This report follows a small two-helix protein, the binder, as its sequence is changed against one target. The target is a deazaflavin-dependent oxidoreductase of the nitroreductase family from Actinomycetes, and the sequence shown may be only one domain of it. Every structure, contact and binding outcome described here is a computational prediction, not a laboratory measurement.

Target sequence: MMKPLMPRSLARFNRVVTNRVQGVYAPYLPPFAMIVHRGRRSGREYRTPVTAFRSGGRLIVGLPYGRDADWVRNLLAEGRGGVERLGRVRRIGNPRVLTAADSAELPPPARLATRHMDILVADLED

The site on the target mixes greasy and charged ground. F13, V17, V21 and Y25 line one helix, with Y28, L29, P30, P31 and F32 just beyond. P108, P109, L112 and H116 form a second patch. Arginines stand among them: R20, R54, R85, R111 and R115. The binder's helix 1 runs to about R37, and a short loop leads into helix 2.

Starting binder sequence: HDEDDSEDTEAVRELLEEFLAQADEAMPAVVEIARRRGESDEEIIEILKSGYEIMFELVKAFLKLLEQ

Backbone model:
């Protein structure tokens, strides 16, 4: 495993999302979101807490644990999924992992993030 | 050249502005759900504080990355 980026923030993020009370409210509060994804073999639906923000019809998700996480592989394999944020569940499509090499097409916060970690970008569908 | 510093400052500013706008949009829903679940006013305040704290911790982490 690569050394963690932003370890204090990552540790606090994990505490909030595993807290029984705070975890209920996390999907309503930035920067939290839940990715809805389907297992590649099981077909079961899973929900995975992430940090995410919206930019211009796209969802941008940090990958502090890298692109090999199960939820990332599930989204990439299916080509679509869902996101729960701000109290709403929306469909997402065209998921793709981007790096610093792709930074010119990204809004500034995502560009900064790619200097330190991969990100996942997906289109918000309506 | 200070172009990288100026762009990094804008990135942090945009992140904070986006988070604050989203928190403002979401706050009524958080309060409504918490009241339906029977949370006290004090518990609701702590839930909101926790959310803002995490938001600011992430912004501060981005600022620390700029120092590298």
């Amino acid at each position: 495993m690569m050394k963690p980026l932003m370890p204090r923030s990552l540790a606090r993020f994990n505490r909030v999302v595993t807290n029984r009370v705070q975890g209920v409210y996390a999907p309503y509060l930035p920067p939290f979101a839940m990715i809805v994804h389907r297992g590649r073999r099981s077909g079961r639906e899973y929900r995975t807490p992430v940090t995410a923000f919206r930019s211009g019809g796209r969802l941008i998700v940090g990958l502090p644990y890298g692109r090999d996480a199960d939820w990332v592989r599930n989204l990439l394999a299916e080509g679509r999924g869902g996101v729960e944020r701000l109290g709403r569940v929306r469909r997402i499509g065209n998921p793709r992992v981007l790096t610093a090499a792709d930074s010119a097409e990204l809004p500034p916060p995502a560009r900064l993030a790619t200097r330190h970690m991969d990100i996942l970008v997906a289109d918000l569908e309506d | 050249h200070d172009e990288d510093d100026s762009e990094d400052t804008e990135a942090v500013r945009e992140l904070l502005e986006e988070f604050l706008a989203q928190a403002d949009e979401a706050m009524p829903a958080v309060v409504e759900i918490a009241r339906r679940r029977g949370e006290s006013d004090e518990e609701i305040i702590e839930i909101l504080k926790s959310g803002y704290e995490i938001m600011f911790e992430l912004v501060k982490a981005f600022l620390k990355l700029l120092e590298q």

Trial 1 combines four mutations: F19L and A26M in helix 1, E39N in the loop and E53D in helix 2. The combination is less likely to bind than the starting design, by the model. Neither version has a dependable placement on the target, so the contacts cannot explain the result. In chemical terms, F19L gives up an aromatic ring, A26M adds bulk, E39N removes a negative charge and E53D keeps one on a shorter side chain. The starting design remains the working design.

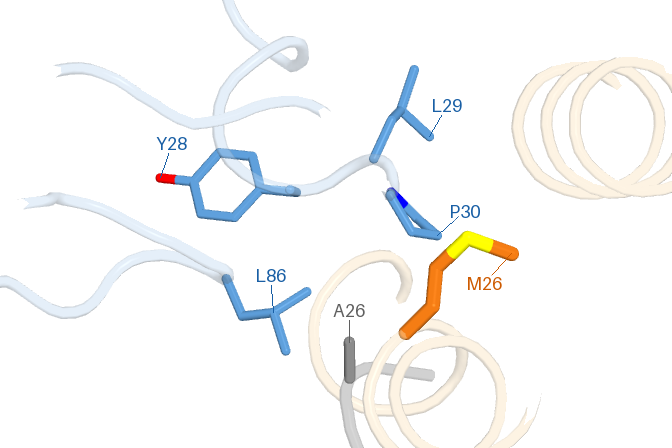
Close-up of A26M near target residues Y28, L29, P30 and L86, with the old side chain gray, the new one orange and the target's residues blue. Dashes in these pictures mark polar contacts in a single prediction; a bond that most other predictions lack is treated as absent in the text.

Trial 2 pairs E14R in helix 1 with S50V in helix 2. It ranks worse than the unchanged working design. E14R reverses a charge, while S50V swaps a small polar side chain for a nonpolar one. Again no reliable placement exists before or after, so neither mutation can be singled out.

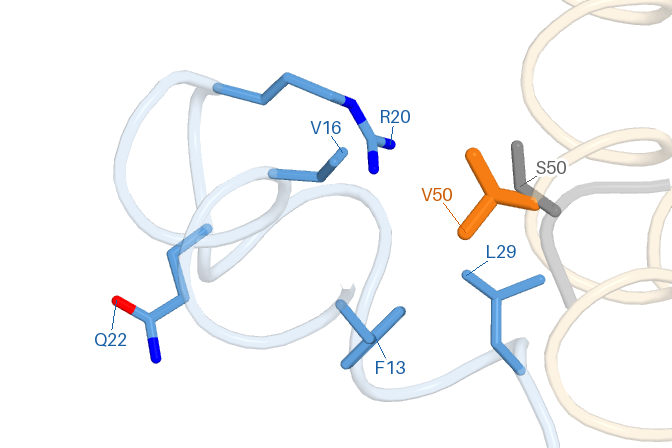
Close-up of S50V near target residues F13, V16, R20, Q22 and L29.

Trial 3 changes A11S, A26S and A29I in helix 1, and Q68N at the far end of the chain. Predicted affinity increases, and all four mutations are carried forward. A usable placement now appears. S11 rests against the target's P108 and P109, S26 hydrogen-bonds to the backbone of Y28, and I29 packs against the Y28 side of the site. N68 makes no lasting contact. The larger nonpolar side chain of I29 plausibly suits aromatic Y28, but the four mutations are not separated.

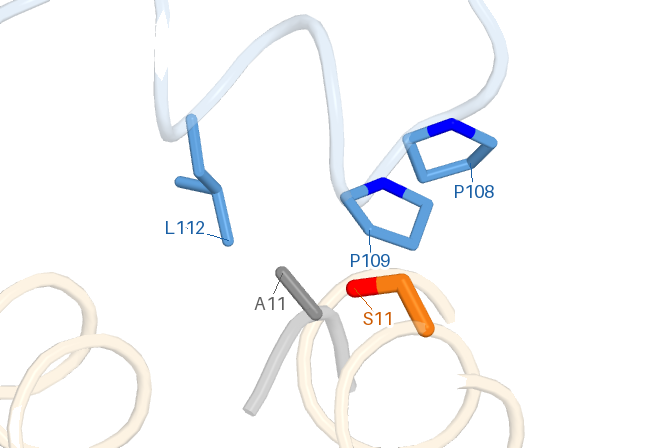
Close-up of A11S near target residues P108, P109 and L112.

Trial 4 places G51M, E57Q, A61M and F62V together in helix 2. The variant is expected to be a weaker binder, so the working design stays. There, G51 lies close to the target's L29, P30, P31 and F32 with only light contact, A61 touches L5, and F62 covers L112 and A113. E57 pairs its charge with R12. The variant has no trustworthy placement. One possible reason is that methionine is too bulky where glycine sits so near the target.

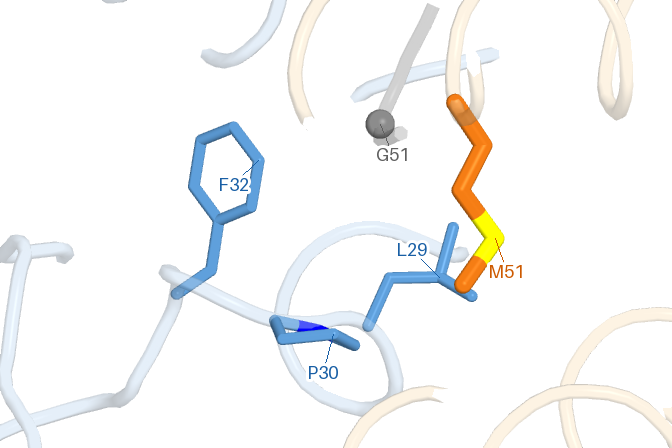
Close-up of G51M, the variant laid onto the earlier design's pose, near target residues L29, P30 and F32.

Trial 5 tests E53K with E57L, both in helix 2. By the model, the pair is less likely to bind, and it is set aside. In the working design both glutamates form salt bridges with the target's R12. The variant's placement is unresolved, but E53K would bring a positive charge towards that arginine, and this repulsion may contribute.

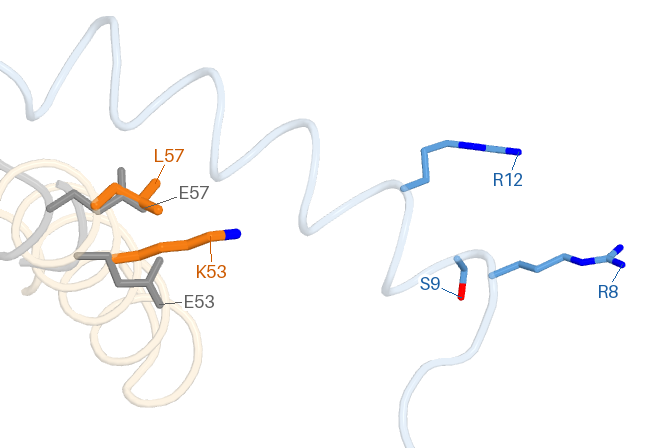
Close-up of E57L and E53K near target residues R8, S9 and R12.

Trial 6 joins L15M in helix 1, E39K in the loop, and I54A and L65M in helix 2. The set is expected to hurt binding, and the working design is kept. Before the change, L15 packs against F53, E39 hydrogen-bonds to Y25, I54 nestles among R12, V16, P31 and F32, and L65 lies on L112 and H116. None of these contacts can be confirmed afterwards. Alanine at 54 is probably too short to cover the same nonpolar ground, though the other three changes may matter as well.

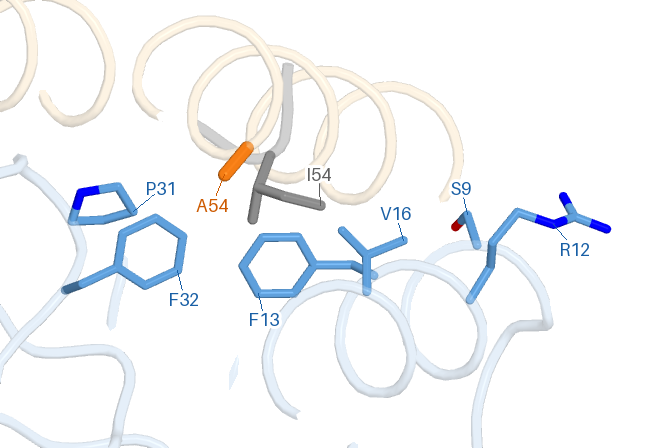
Close-up of I54A near target residues S9, R12, F13, V16, P31 and F32.

Trial 7 makes three modest-looking changes: E25D and V30I in helix 1, and E57Q in helix 2. Predicted affinity falls by a large margin, and none is kept. E25 had leaned on L86, V30 on Y25, Y28 and L29, and E57 had paired with R12. The variant has no dependable placement, and the contacts do not explain why such mild swaps should cost so much.

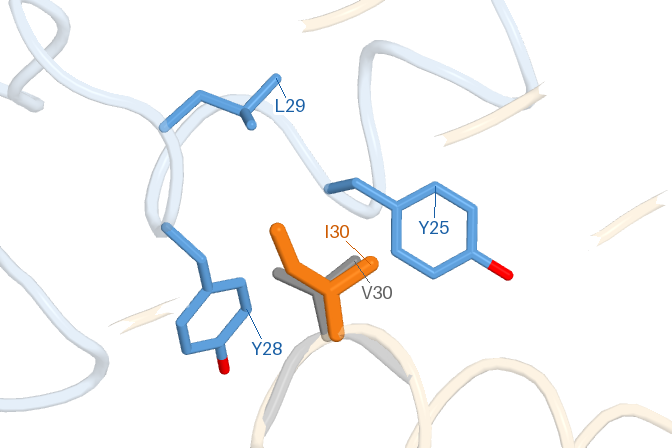
Close-up of V30I near target residues Y25, Y28 and L29.

Trial 8 introduces Q22D in helix 1 with E46Q and E57N in helix 2. The result ranks better and becomes the working design. Q22 had only touched P30. D22 keeps that contact, reaches L86 and forms salt bridges with R54 and R85. Q46 now packs on N14 and V17, while N57 loses the old pairing with R12. The whole binder shifts: E39 and E43 gain salt bridges with R20, while E18 loses its own with R85. The new negative charge at 22, facing two arginines, is a likely contributor, though not an isolated one.

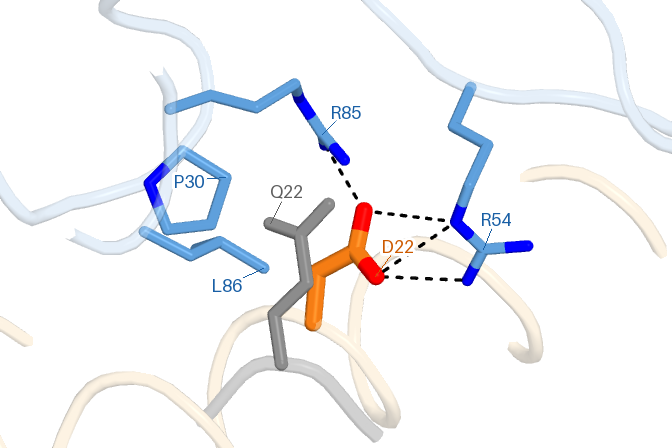
Close-up of Q22D near target residues P30, R54, R85 and L86.

Trial 9 combines E18Q in helix 1, E39R in the loop and L65I in helix 2. It is expected to be a weaker binder, and the working design stands. Q18 still touches R54 but loses the salt bridge with it, along with E18's hydrogen bond to the backbone of G56. R39 loses the salt bridge with R20 and keeps only faint contact with V21 and Y25. I65 actually gains contact with L112, R115 and H116, and E53 now pairs with R12. The binder moves, and E43 lets go of R20. Putting a positive charge at 39, near R20, is a plausible weakness.

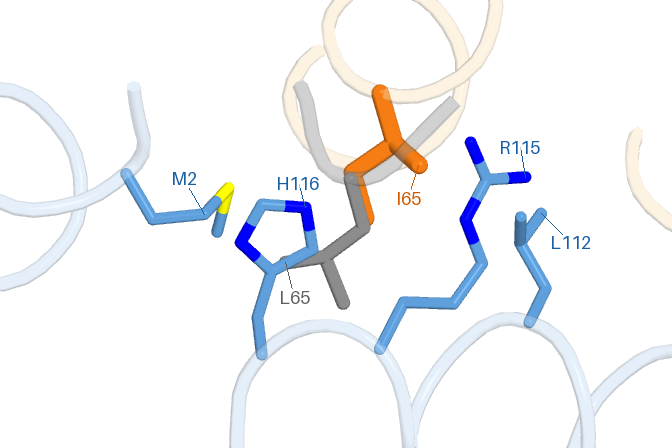
Close-up of L65I near target residues M2, L112, R115 and H116.

Trial 10 brings together I29G and A34I in helix 1 and S50I in helix 2. The model rates the variant much less likely to bind, so nothing is carried forward. In the working design, I29 covers Y28 and L86, A34 sits against Y25, and S50 hydrogen-bonds to T18. No reliable placement survives. Glycine at 29 leaves no side chain to cover the nonpolar surface, which may account for part of the loss.

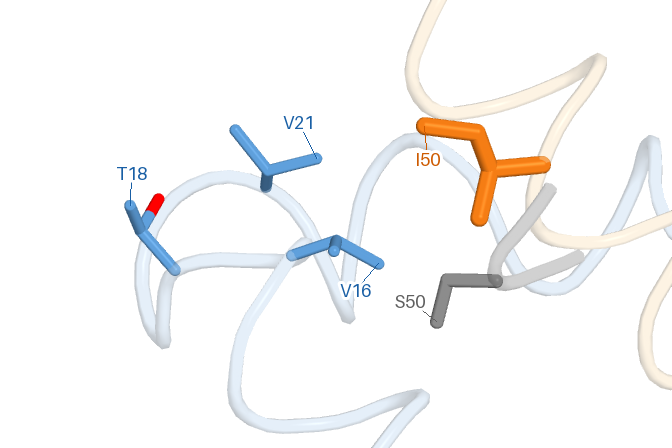
Close-up of S50I near target residues V16, T18 and V21.

Trial 11 consists of A34K in helix 1 and G51E in helix 2. The pair is expected to hurt binding badly, and the working design is unchanged. A34 rests on the ring of Y25, and G51 lies lightly against V21 and L29. Both mutations put a long, charged side chain where a small one faces mostly nonpolar surface, a poor match by size and polarity, though the variant's own contacts are unresolved.

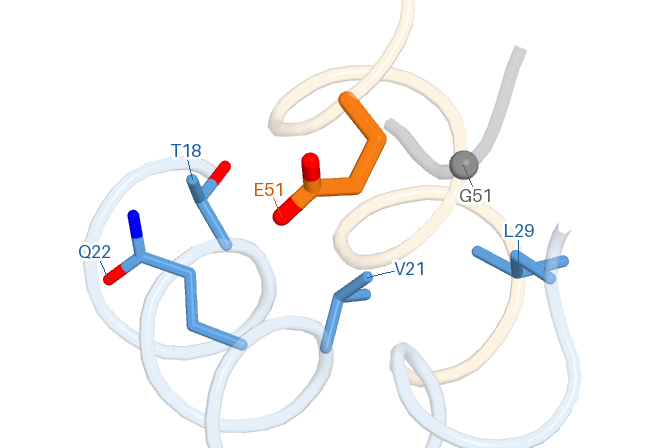
Close-up of G51E, the variant laid onto the earlier design's pose, near target residues T18, V21, Q22 and L29.

Trial 12 has D8N, D22E and A34V in helix 1 and E39W in the loop. Predicted affinity decreases sharply, and the four are dropped. D8 had formed salt bridges with R111 and R115, D22 with R54 and R85, and E39 with R20. D22E keeps its charge on a longer side chain, but D8N and E39W each remove a negative charge that faces arginine. That loss may weigh heavily, although the variant has no dependable placement to confirm it.

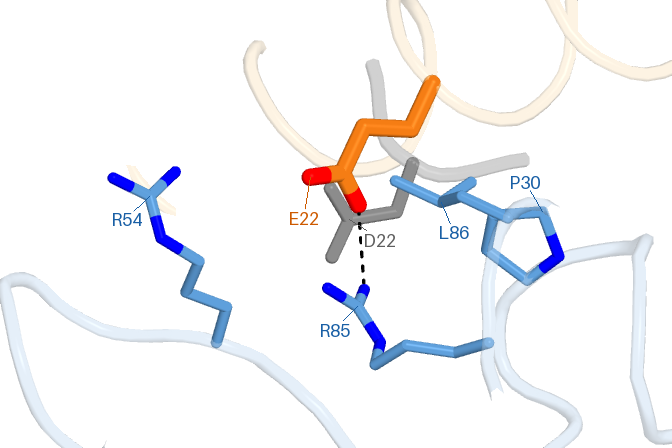
Close-up of D22E near target residues P30, R54, R85 and L86.

Trial 13 tries A34R in helix 1 with G51Y, M55W and F62I in helix 2. It ranks far worse than the working design, which is retained. A34 and G51 are the small residues beside Y25 and beside V21 and L29; M55 covers L29 and P30, and F62 meets F53. The model cannot place the variant reliably. Three of the four changes add considerable bulk close to the target, so crowding is a reasonable suspicion.

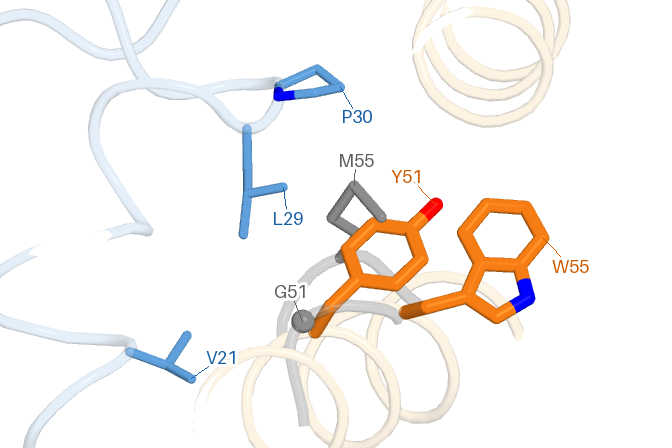
Close-up of G51Y and M55W, the variant laid onto the earlier design's pose, near target residues V21, L29 and P30.

Trial 14 groups A34V in helix 1, E39W in the loop and L65S in helix 2. Binding is again predicted to be much weaker, and the working design continues. This time the variant can be placed. W39 packs on V24 and Y25 but gives up E39's salt bridge with R20, while V34 and S65 hold no lasting contact. The binder shifts, and V30 and I33 both come away from Y25. F19 and I54 gain contact with P31, and L48 with L29. The tryptophan's new packing apparently does not make up for the losses.

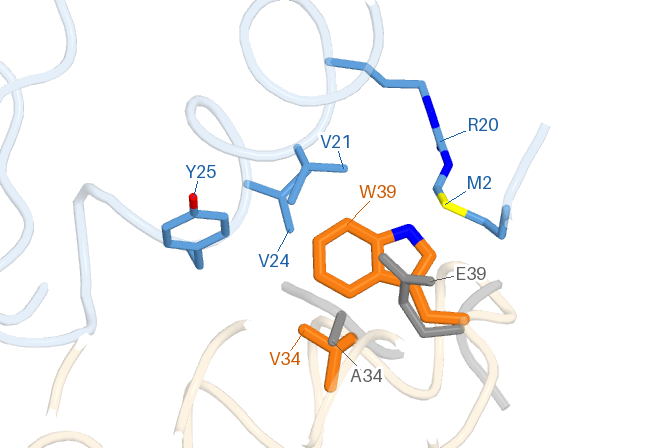
Close-up of E39W and A34V, the old binder laid onto the new pose, near target residues M2, R20, V21, V24 and Y25.

Trial 15 sets F19E in helix 1 beside I47M in helix 2. The double mutant is far less likely to bind, by the model, and is rejected. F19 lies on P30, and I47 fills the space by V17, V21 and Y25. Neither contact can be confirmed in the variant. A charged glutamate is a poor substitute for an aromatic ring against nonpolar proline, although I47M may share the blame.

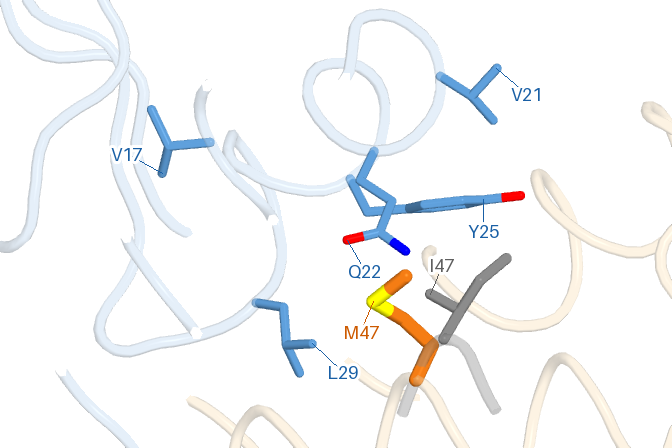
Close-up of I47M near target residues V17, V21, Q22, Y25 and L29.

Trial 16 applies S50V and Y52K, both in helix 2. Together they are expected to help, and both enter the working design. S50's hydrogen bond to T18 disappears, but V50 packs on T18 and V21 instead. Position 52 has no lasting contact in either form. Nonpolar valine beside V21 is the likelier source of the gain. The same S50V sat in the weaker pair of trial 2, but there it came with E14R and had no reliable placement.

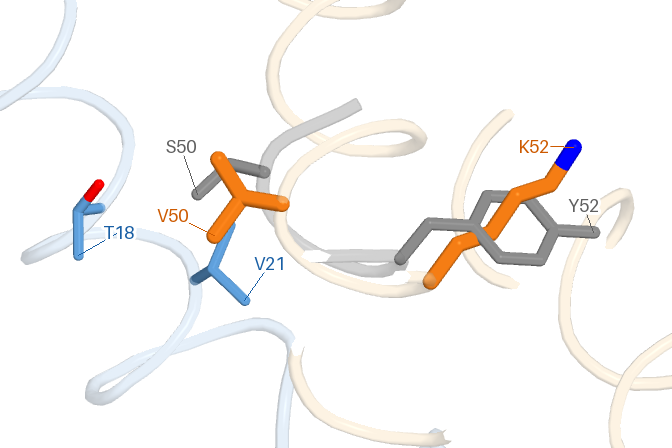
Close-up of S50V and Y52K near target residues T18 and V21.

Trial 17 alters H1S at the start of the chain and F56V, L58A and K60I in helix 2. The variant ranks better, and all four mutations are carried forward. Positions 1, 56 and 60 touch nothing steadily before or after, and A58 keeps L58's contacts with P31 and F32. Elsewhere, S11 gains a hydrogen bond to the backbone of P108 and contact with L112, and E14 reaches P108, while E39 loses its packing on Y25. Alanine seems large enough at 58, but the contacts do not show which mutation brings the gain.

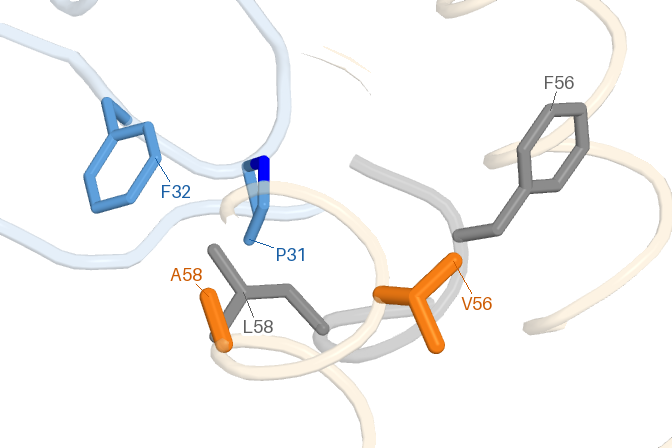
Close-up of L58A and F56V near target residues P31 and F32.

Trial 18 changes E18D and F19Y in helix 1 and S40T in the loop. Predicted affinity is about the same, so the working design is not replaced. D18 still touches R54 but loses the salt bridge and the contact with S55. Y19 keeps P30, adds a hydrogen bond to its backbone and reaches P31 and F53. T40, like S40, touches nothing steadily. Small losses appear at E14, V30 and A58, so gains and losses may roughly cancel.

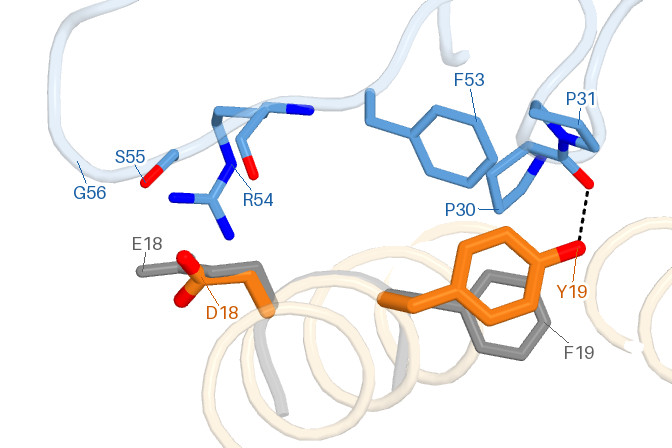
Close-up of E18D and F19Y near target residues P30, P31, F53, R54, S55 and G56.

The best design overall is therefore the one from trial 17, predicted to be a far stronger binder than the start.

Final binder sequence: SDEDDSEDTESVRELLEEFLADADESMPIVVEIARRRGESDEEIIQILKVGKEIMVNAVIAFLKLLEN

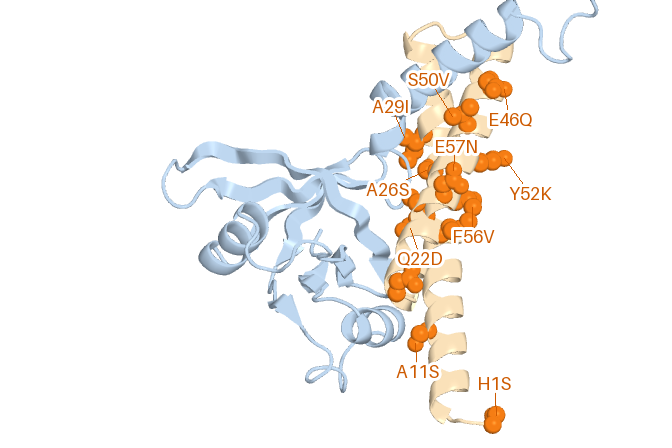
The whole final complex, with the target pale blue, the binder pale orange and the side chains that differ from the start shown as orange spheres.

Taken together, the predictions favor a binder that answers this target's arginines with acids and covers its nonpolar surface with well-sized side chains. In the final model, E7 and D8 pair with R111 and R115, E18 and D22 with R54 and R85, and E39 and E43 with R20. Every replacement tried at E39, whether neutral, positive or aromatic, belongs to a weaker group, though never alone. Not every acid is needed: the design improves even as E57 gives up its pairing with R12.

Nonpolar side chains carry much of the rest. I29, V30, I33 and I47 cover the stretch from V21 to L29 and nearby L86; V50 meets T18 and V21; I54, M55, A58 and V59 line the L29 to F32 region; F62 and L66 extend the contact towards M117 and L112. Position 19 appears to want an aromatic ring, with phenylalanine and tyrosine faring about equally in the model.

Size matters as much as polarity. A34 and G51 are best left small, since every larger residue tried there falls in a weaker group, again always in company. What to avoid, on this evidence, is bulk at those two positions, positive charge at 39 or 53, and loss of nonpolar cover at 29 or 54. Because most mutations were tried together, these are leanings to test one at a time, not settled rules.